The target is a GIY-YIG nuclease family protein from a Candidatus Bathyarchaeota archaeon.

Target sequence: MKKKFVYIHISSLGDDVRIVSVSSTLPNAMGKTAKFMERHELDKGYRLNAIEKWEQNSESELPEEIWEYKFTRIDKPKRWVSSKEKRQLTS

Starting binder sequence: QSLRERFRFEGFNRDGVLYAKAIDRRTGEVVRRFEFEVDIPMPDTDEEEELPDEIQDALAKSLARYGLRQ

Predicted complex (target, then binder):
Amino acid sequence: MKKKFVYIHISSLGDDVRIVSVSSTLPNAMGKTAKFMERHELDKGYRLNAIEKWEQNSESELPEEIWEYKFTRIDKPKRWVSSKEKRQLTS
Amino acid sequence: QSLRERFRFEGFNRDGVLYAKAIDRRTGEVVRRFEFEVDIPMPDTDEEEELPDEIQDALAKSLARYGLRQ
């Protein structure tokens, strides 16, 4: 039987940590997160937003993958960065 | 999975928003409330019911990981 996953949008600003959405697909989670971030733009980019991929009914204590919406370069817009992404080297 | 054994998660869906709570199985007290959007099919209802297993699992794991404070 095919594994099933859920995608959880976690938002944090300082001590304020909350679950904002639970979605069945990554695109749906990303769409809801984008809408949430639009409403909270006054946080001036300090609010952290992550999407966690969890396998249903798994005994794992860690998500399969995490995406963070963040800067990777000061001169480029924020983008989703996967926990499986290798650090890009400058050369 | 210890938080699933300690807590029961109940809630209801209204217009794509799930209103949920974690209930301590030993004391019956509500220890955490949640309000979040869902895209998983759930019927709208006025009655609080035990949440689908996949939602309970996700809430329990997130709660354990972050200690989502009130």

Nothing was tested at the bench, so every structure and every effect on binding described here is a model's prediction.

## Design 1: F34Y/L59M/K61L

In the starting binder, Phe34 rested on the target's Ile19, and Leu59 grazed it. The binder's Lys61, on its helix, lay against target Trp54 and hydrogen-bonded to the Ser58 backbone. The design scored below the parent sequence, meaning the best design so far. The first two positions kept their contacts, but leucine cannot make the lysine's hydrogen bond, which may explain the drop.

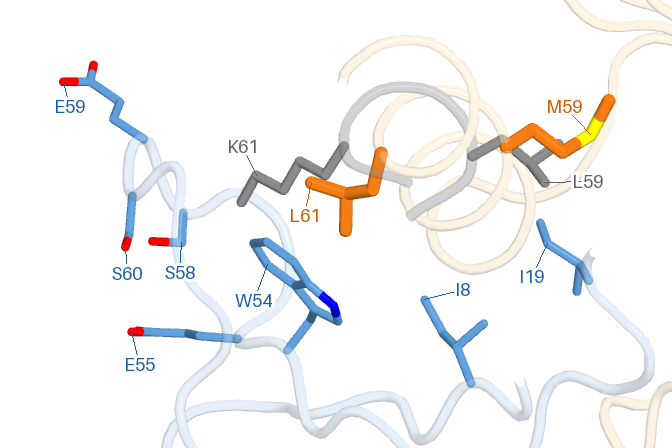
K61L and L59M near target Ile19, Trp54 and Ser58, with old side chains gray, new ones orange and target residues blue. In every panel, a dashed line is a polar contact in that particular model; the discussion ignores those that don't recur across predictions.

## Design 2: D39H/L59Y/R65E

The binder's loop residue Asp39 hydrogen-bonded to target Ser24 and Asn28, while Leu59 brushed Ile19. On the helix, Arg65 formed a salt bridge with target Glu52 and lay against Trp54 and Pro63. Together, the changes scored far below the parent sequence. No reliable binding pose emerged. Placing a negative charge near the target's Glu52 is one plausible cause.

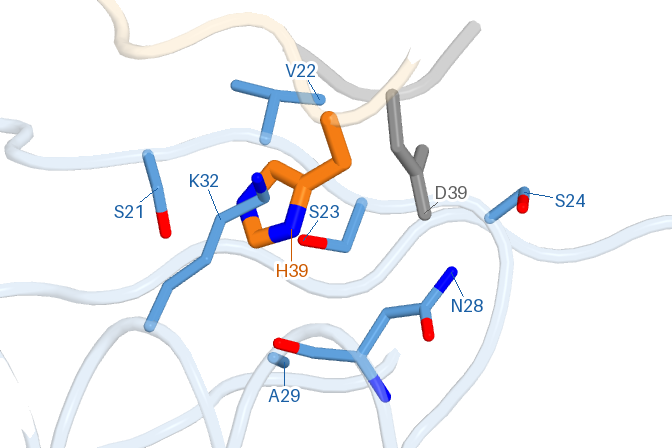
D39H overlaid on the parent's pose, near target Ser24, Asn28 and Lys32.

## Design 3: R65Q

This change swapped the binder's Arg65, the partner of target Glu52, for a shorter, neutral residue. It scored below the parent sequence. Glutamine still touched the target's Trp54 but lost the salt bridge and Pro63, suggesting that both charge and reach matter here.

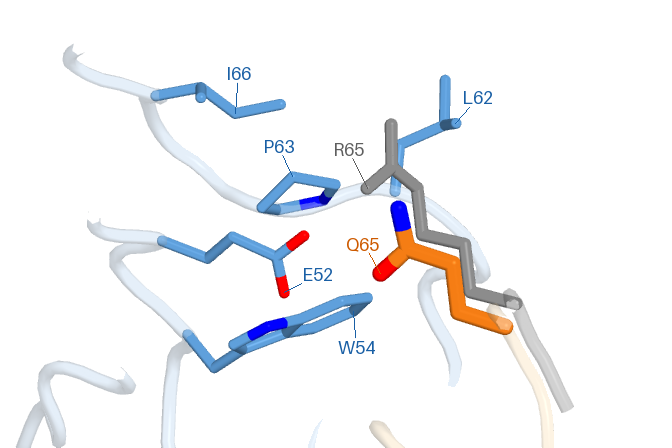
R65Q beside target Glu52, Trp54 and Pro63.

## Design 4: F36I/E37L/I40E

On the binder's third strand, Phe36 covered target residues Ile19 through Val22. Its neighbor Glu37 made backbone hydrogen bonds to target Val20 and Val22 and a salt bridge to Lys32, while the binder's Ile40 skimmed Ser24. The result was about level with the parent sequence. Ile36 lost target Val20 and Glu40 made no lasting contact, but Leu37 kept the backbone bonds. The binder's Asp39 took over the salt bridge, perhaps compensating.

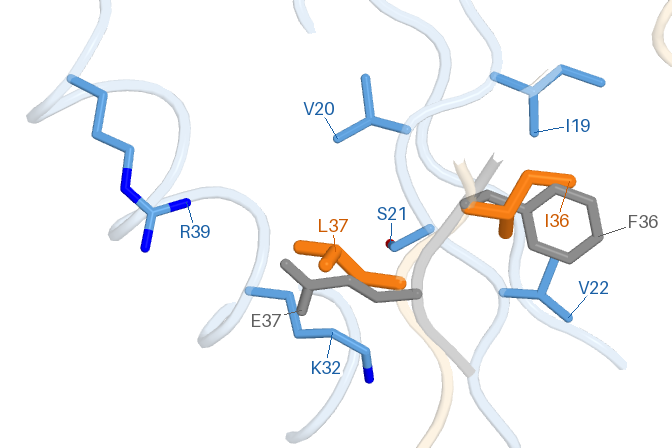
E37L and F36I near target Ile19 through Val22 and Lys32.

## Design 5: F36V

Here only the binder's Phe36, lying across the target's strand, was replaced. The design scored about the same as the parent sequence. Valine gave up target Val20 but still reached Ile19, Ser21 and Val22, so an aromatic ring seemed unnecessary.

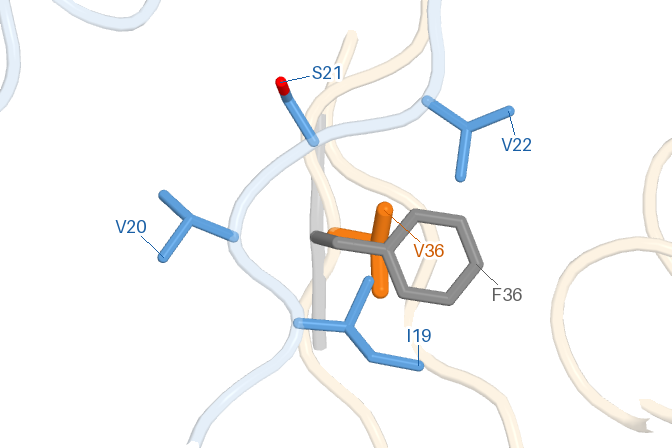
F36V against target Ile19, Val20, Ser21 and Val22.

## Design 6: E37Q/S62I/Y66W

The binder's Glu37 paired with target Lys32, and Ser62 touched Ile19. Its Tyr66 lay against target Ile10, Val17 and Glu52, hydrogen-bonding to the last. The combination roughly tied with the parent sequence. Gln37 lost the salt bridge but kept its backbone bonds, and Trp66 preserved the tyrosine's contacts. Ile62 added target Ile8, Ile10 and Trp54, though this extra packing brought no net gain.

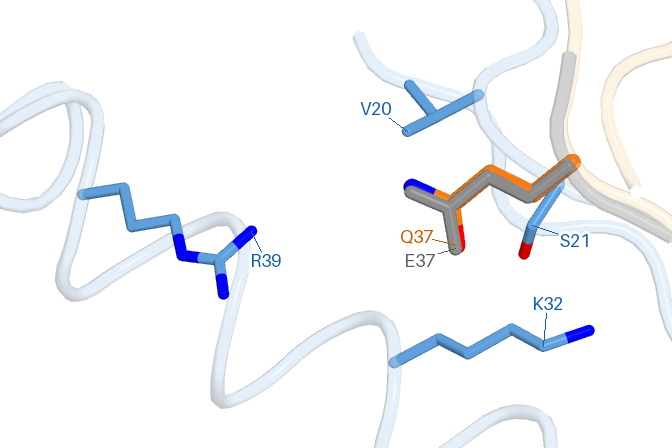
E37Q near target Val20, Ser21 and Lys32.

## Design 7: D53Q/K61H/R65D

The binder's Asp53 had no lasting contact, whereas Lys61 and Arg65 both leaned on target Trp54 and bonded to Ser58 and Glu52, respectively. This design fell below the parent sequence. The pose shifted, and His61 hydrogen-bonded to target Glu52, while neither Gln53 nor Asp65 engaged the target. The histidine probably could not replace what the two long, basic side chains had supplied.

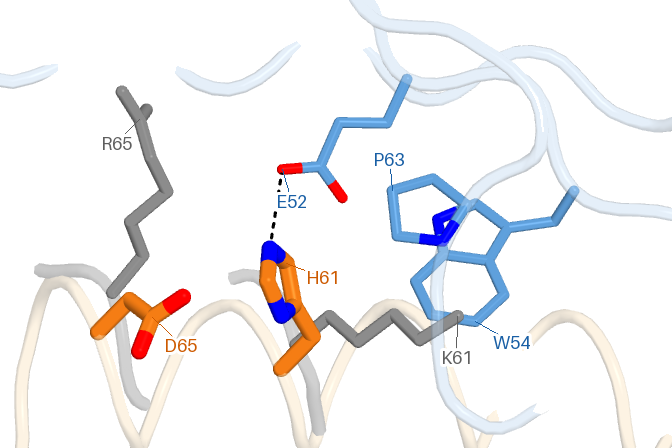
K61H and R65D near target Glu52, Trp54 and Pro63, with the old binder overlaid on the new pose.

## Design 8: F36L

Leucine replaced the binder's Phe36, which spanned target Ile19 through Val22. The change scored above the parent sequence and was carried forward. Leu36 lost target Ser21 but held Val20, which isoleucine and valine had both let go. The binder's Ala58 also reached target Val22, and Asp39 took the Lys32 salt bridge from Glu37. Leucine may be compact enough to let the helix settle closer while still covering the strand.

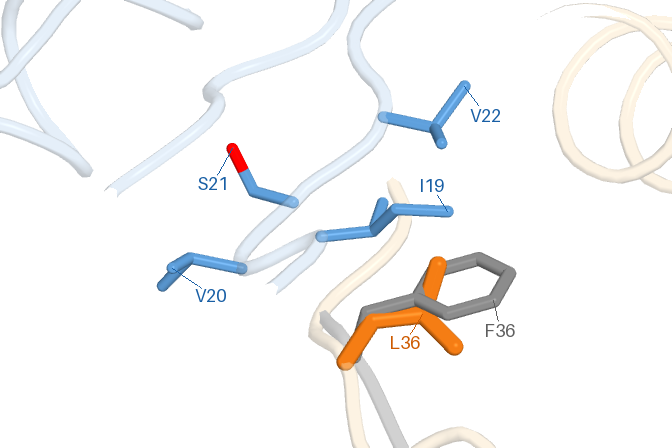
F36L against target Ile19, Val20, Ser21 and Val22.

## Design 9: R65F

An aromatic ring replaced the binder's Arg65, which bridged to target Glu52 and lay on Trp54 and Pro63. It scored far below the parent sequence. Phe65 touched all three target residues and Leu62 too, but had no charge to offer. Extra nonpolar contact apparently could not make up for leaving the glutamate without its salt bridge.

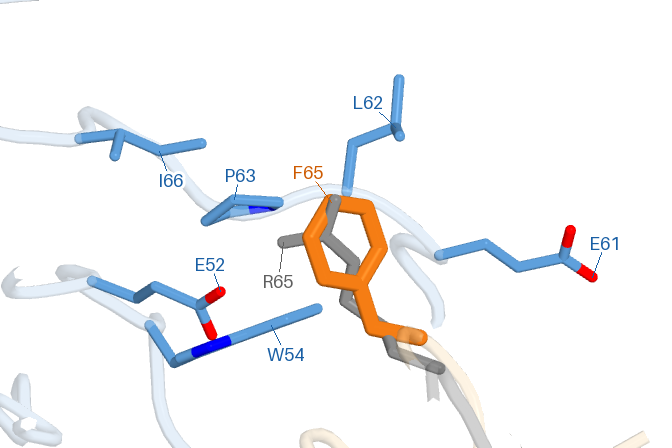
R65F among target Glu52, Trp54, Leu62 and Pro63.

## Design 10: E35F/V38R/D39W

The binder's Glu35 and Val38 only grazed the target's strand, while Asp39 bonded to target Val22, Ser24, Asn28 and Lys32. The design landed far below the parent sequence. The model found no convincing pose. Three larger side chains may have disrupted the strand pairing, but no single change can be blamed.

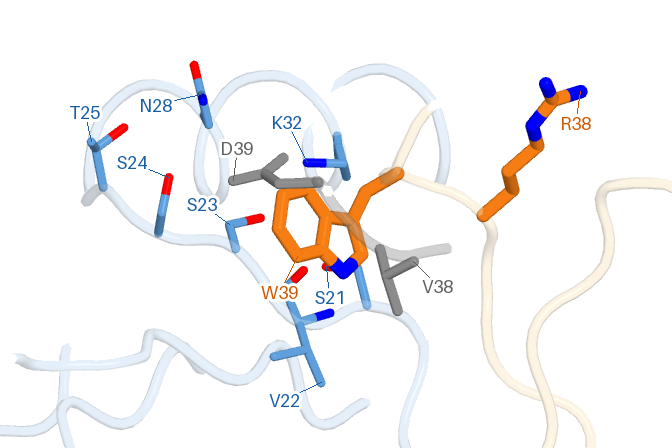
D39W and V38R overlaid on the parent's pose, near target Val22, Ser24, Asn28 and Lys32.

## Design 11: K61N

The binder's Lys61, which touched target Trp54 and bonded to the Ser58 backbone, became asparagine. This scored below the parent sequence. The Trp54 contact survived but the hydrogen bond did not, probably because asparagine, although polar, is too short.

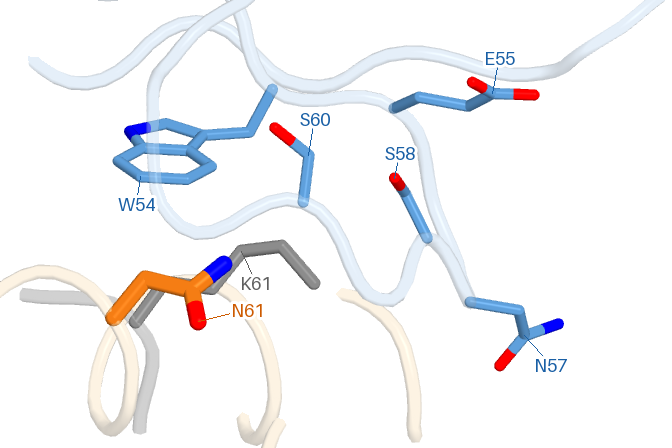
K61N near target Trp54 and Ser58.

## Design 12: V38F/D57G/Y66T

The binder's Val38 brushed target Val22 and Lys32, Asp57 hydrogen-bonded to the Asn57 backbone, and Tyr66 met Ile10, Val17 and Glu52. Their replacements scored far below the parent sequence. Phe38 packed against target Val22, but Gly57 lost contact and Thr66 kept only Val17. The missing hydrogen bonds and packing likely both hurt, and glycine can also loosen a helix.

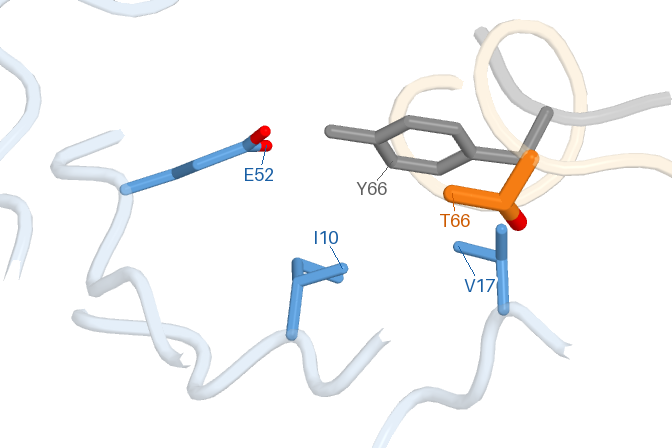
Y66T near target Ile10, Val17 and Glu52.

## Design 13: K61I

Isoleucine took the place of the binder's Lys61, beside target Trp54 and Ser58. The design came in below the parent sequence. Like every other replacement here, it kept Trp54 and lost the bond to the Ser58 backbone, pointing to the value of lysine's distant amino group.

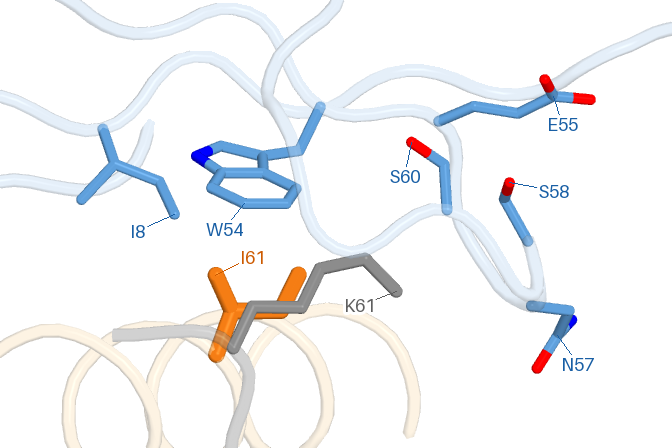
K61I near target Trp54 and Ser58.

## Design 14: E37A

The binder's Glu37 still bonded to the backbone of target Val20 and Val22 and touched Lys32, now without a salt bridge. Trimming it to alanine scored below the parent sequence. Those contacts all persisted, so they do not explain the drop. The longer leucine and glutamine had been tolerated, though only alongside other changes.

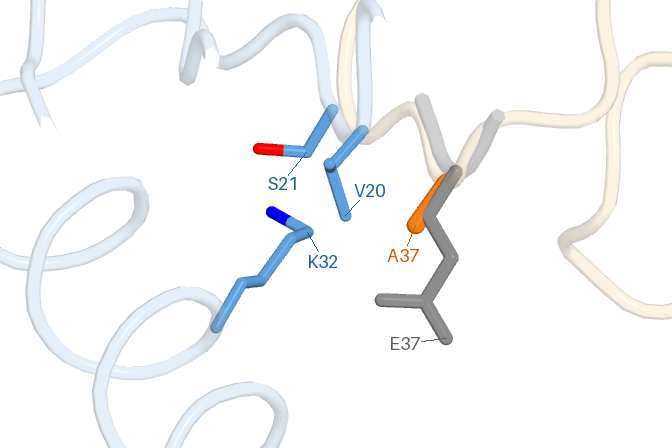
E37A near target Val20, Ser21 and Lys32.

## Design 15: E49K/S62Y/Y66H

The binder's loop residue Glu49 made no steady contact, and Ser62 touched only target Ile19. Its Tyr66 lay on target Ile10 and Val17 and bonded to Glu52. This design scored above the parent sequence, and all three changes were kept. Tyr62 spread over target Ile10, Arg18 and Ile19 and hydrogen-bonded to the Val17 backbone. His66 retained the Ile10 and Val17 contacts and the Glu52 bond, while Lys49 stayed clear. The tyrosine's mix of packing and hydrogen bonding is a plausible source of the gain, but it was not tried alone.

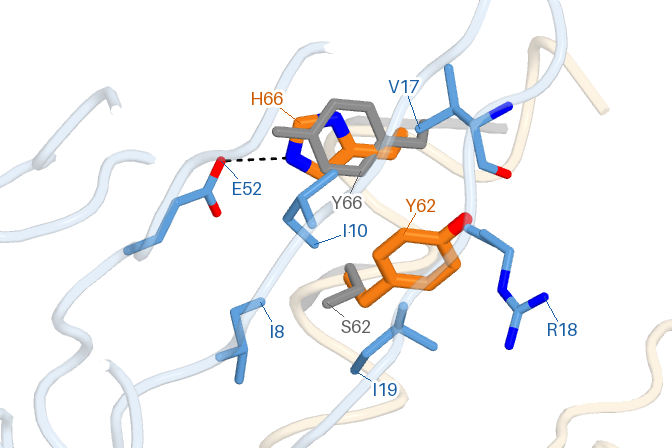
S62Y and Y66H near target Ile10, Val17, Arg18, Ile19 and Glu52.

## Design 16: E54S

The binder's helical Glu54 made only glancing contact with target Val6 and Gln56. With serine there, the design scored on par with the parent sequence. The contacts remained just as faint, suggesting that this side chain contributed little.

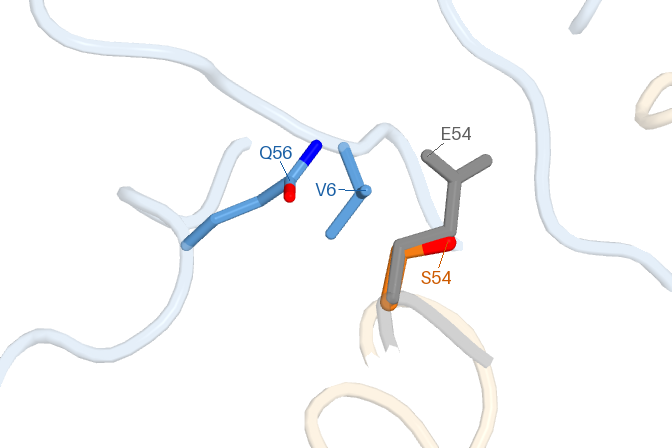
E54S near target Val6 and Gln56.

## Design 17: D39Y

The binder's Asp39 hydrogen-bonded to target Val22, Ser24 and Asn28 and formed a salt bridge with Lys32. Tyrosine scored about the same as the parent sequence and was not kept. Only the backbone bond to target Val22 survived, but the ring lay against Ser21, Ser23 and Lys32. Packing seems to have offset the lost polar bonds.

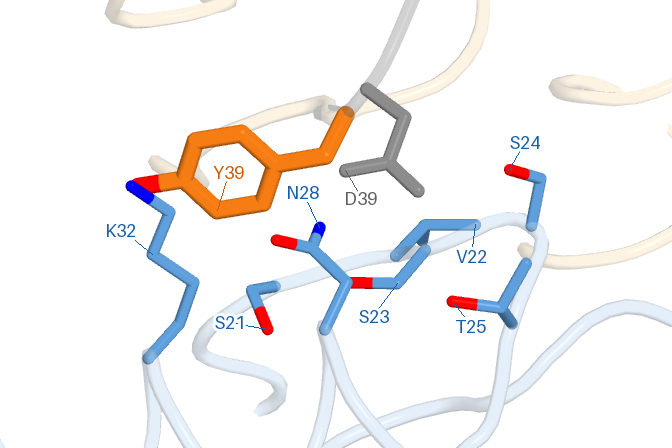
D39Y near target Ser21, Ser23, Ser24, Asn28 and Lys32.

## The final design

Design 15, carrying F36L/E49K/S62Y/Y66H, was the best overall. It scored far above the starting binder, with a confidently predicted interface.

Final binder sequence: QSLRERFRFEGFNRDGVLYAKAIDRRTGEVVRRFELEVDIPMPDTDEEKELPDEIQDALAKYLARHGLRQ

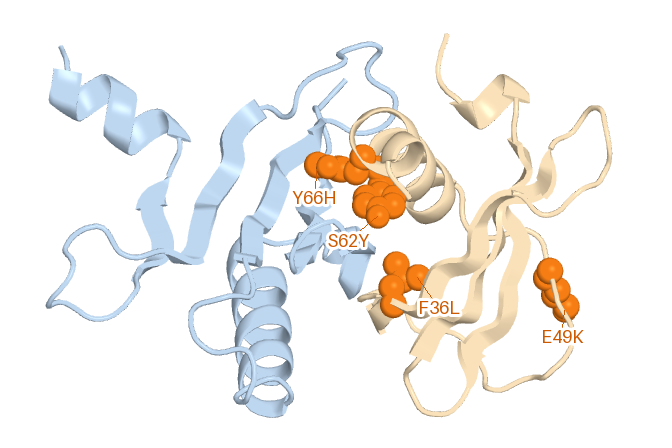
The final complex, with the target pale blue, the binder pale orange and side chains that differ from the start as orange spheres.

## What the target wants

The predictions favor a binder strand that pairs with the target's Val20 and Val22 through the backbone of positions 37 and 39. Binder Phe34 covers target Ile19, and leucine was the preferred hydrophobic residue at 36. Position 37 did better with glutamate than alanine, while 39 accepted either aspartate's polar bonds or tyrosine's packing.

On the binder's helix, the predictions favor long, basic side chains over target Trp54: Lys61 to reach the Ser58 backbone and Arg65 to pair with Glu52. They also favor rings that can hydrogen-bond at 62 and 66, covering target Ile10, Val17 and Ile19, with tyrosine and histidine the best pair seen.

The changes to avoid are short, acidic or purely hydrophobic replacements at binder positions 61 and 65. Enlarging 35, 38 and 39 together was also predicted to be costly, as was the combination that enlarged 38 while shrinking 57 and 66.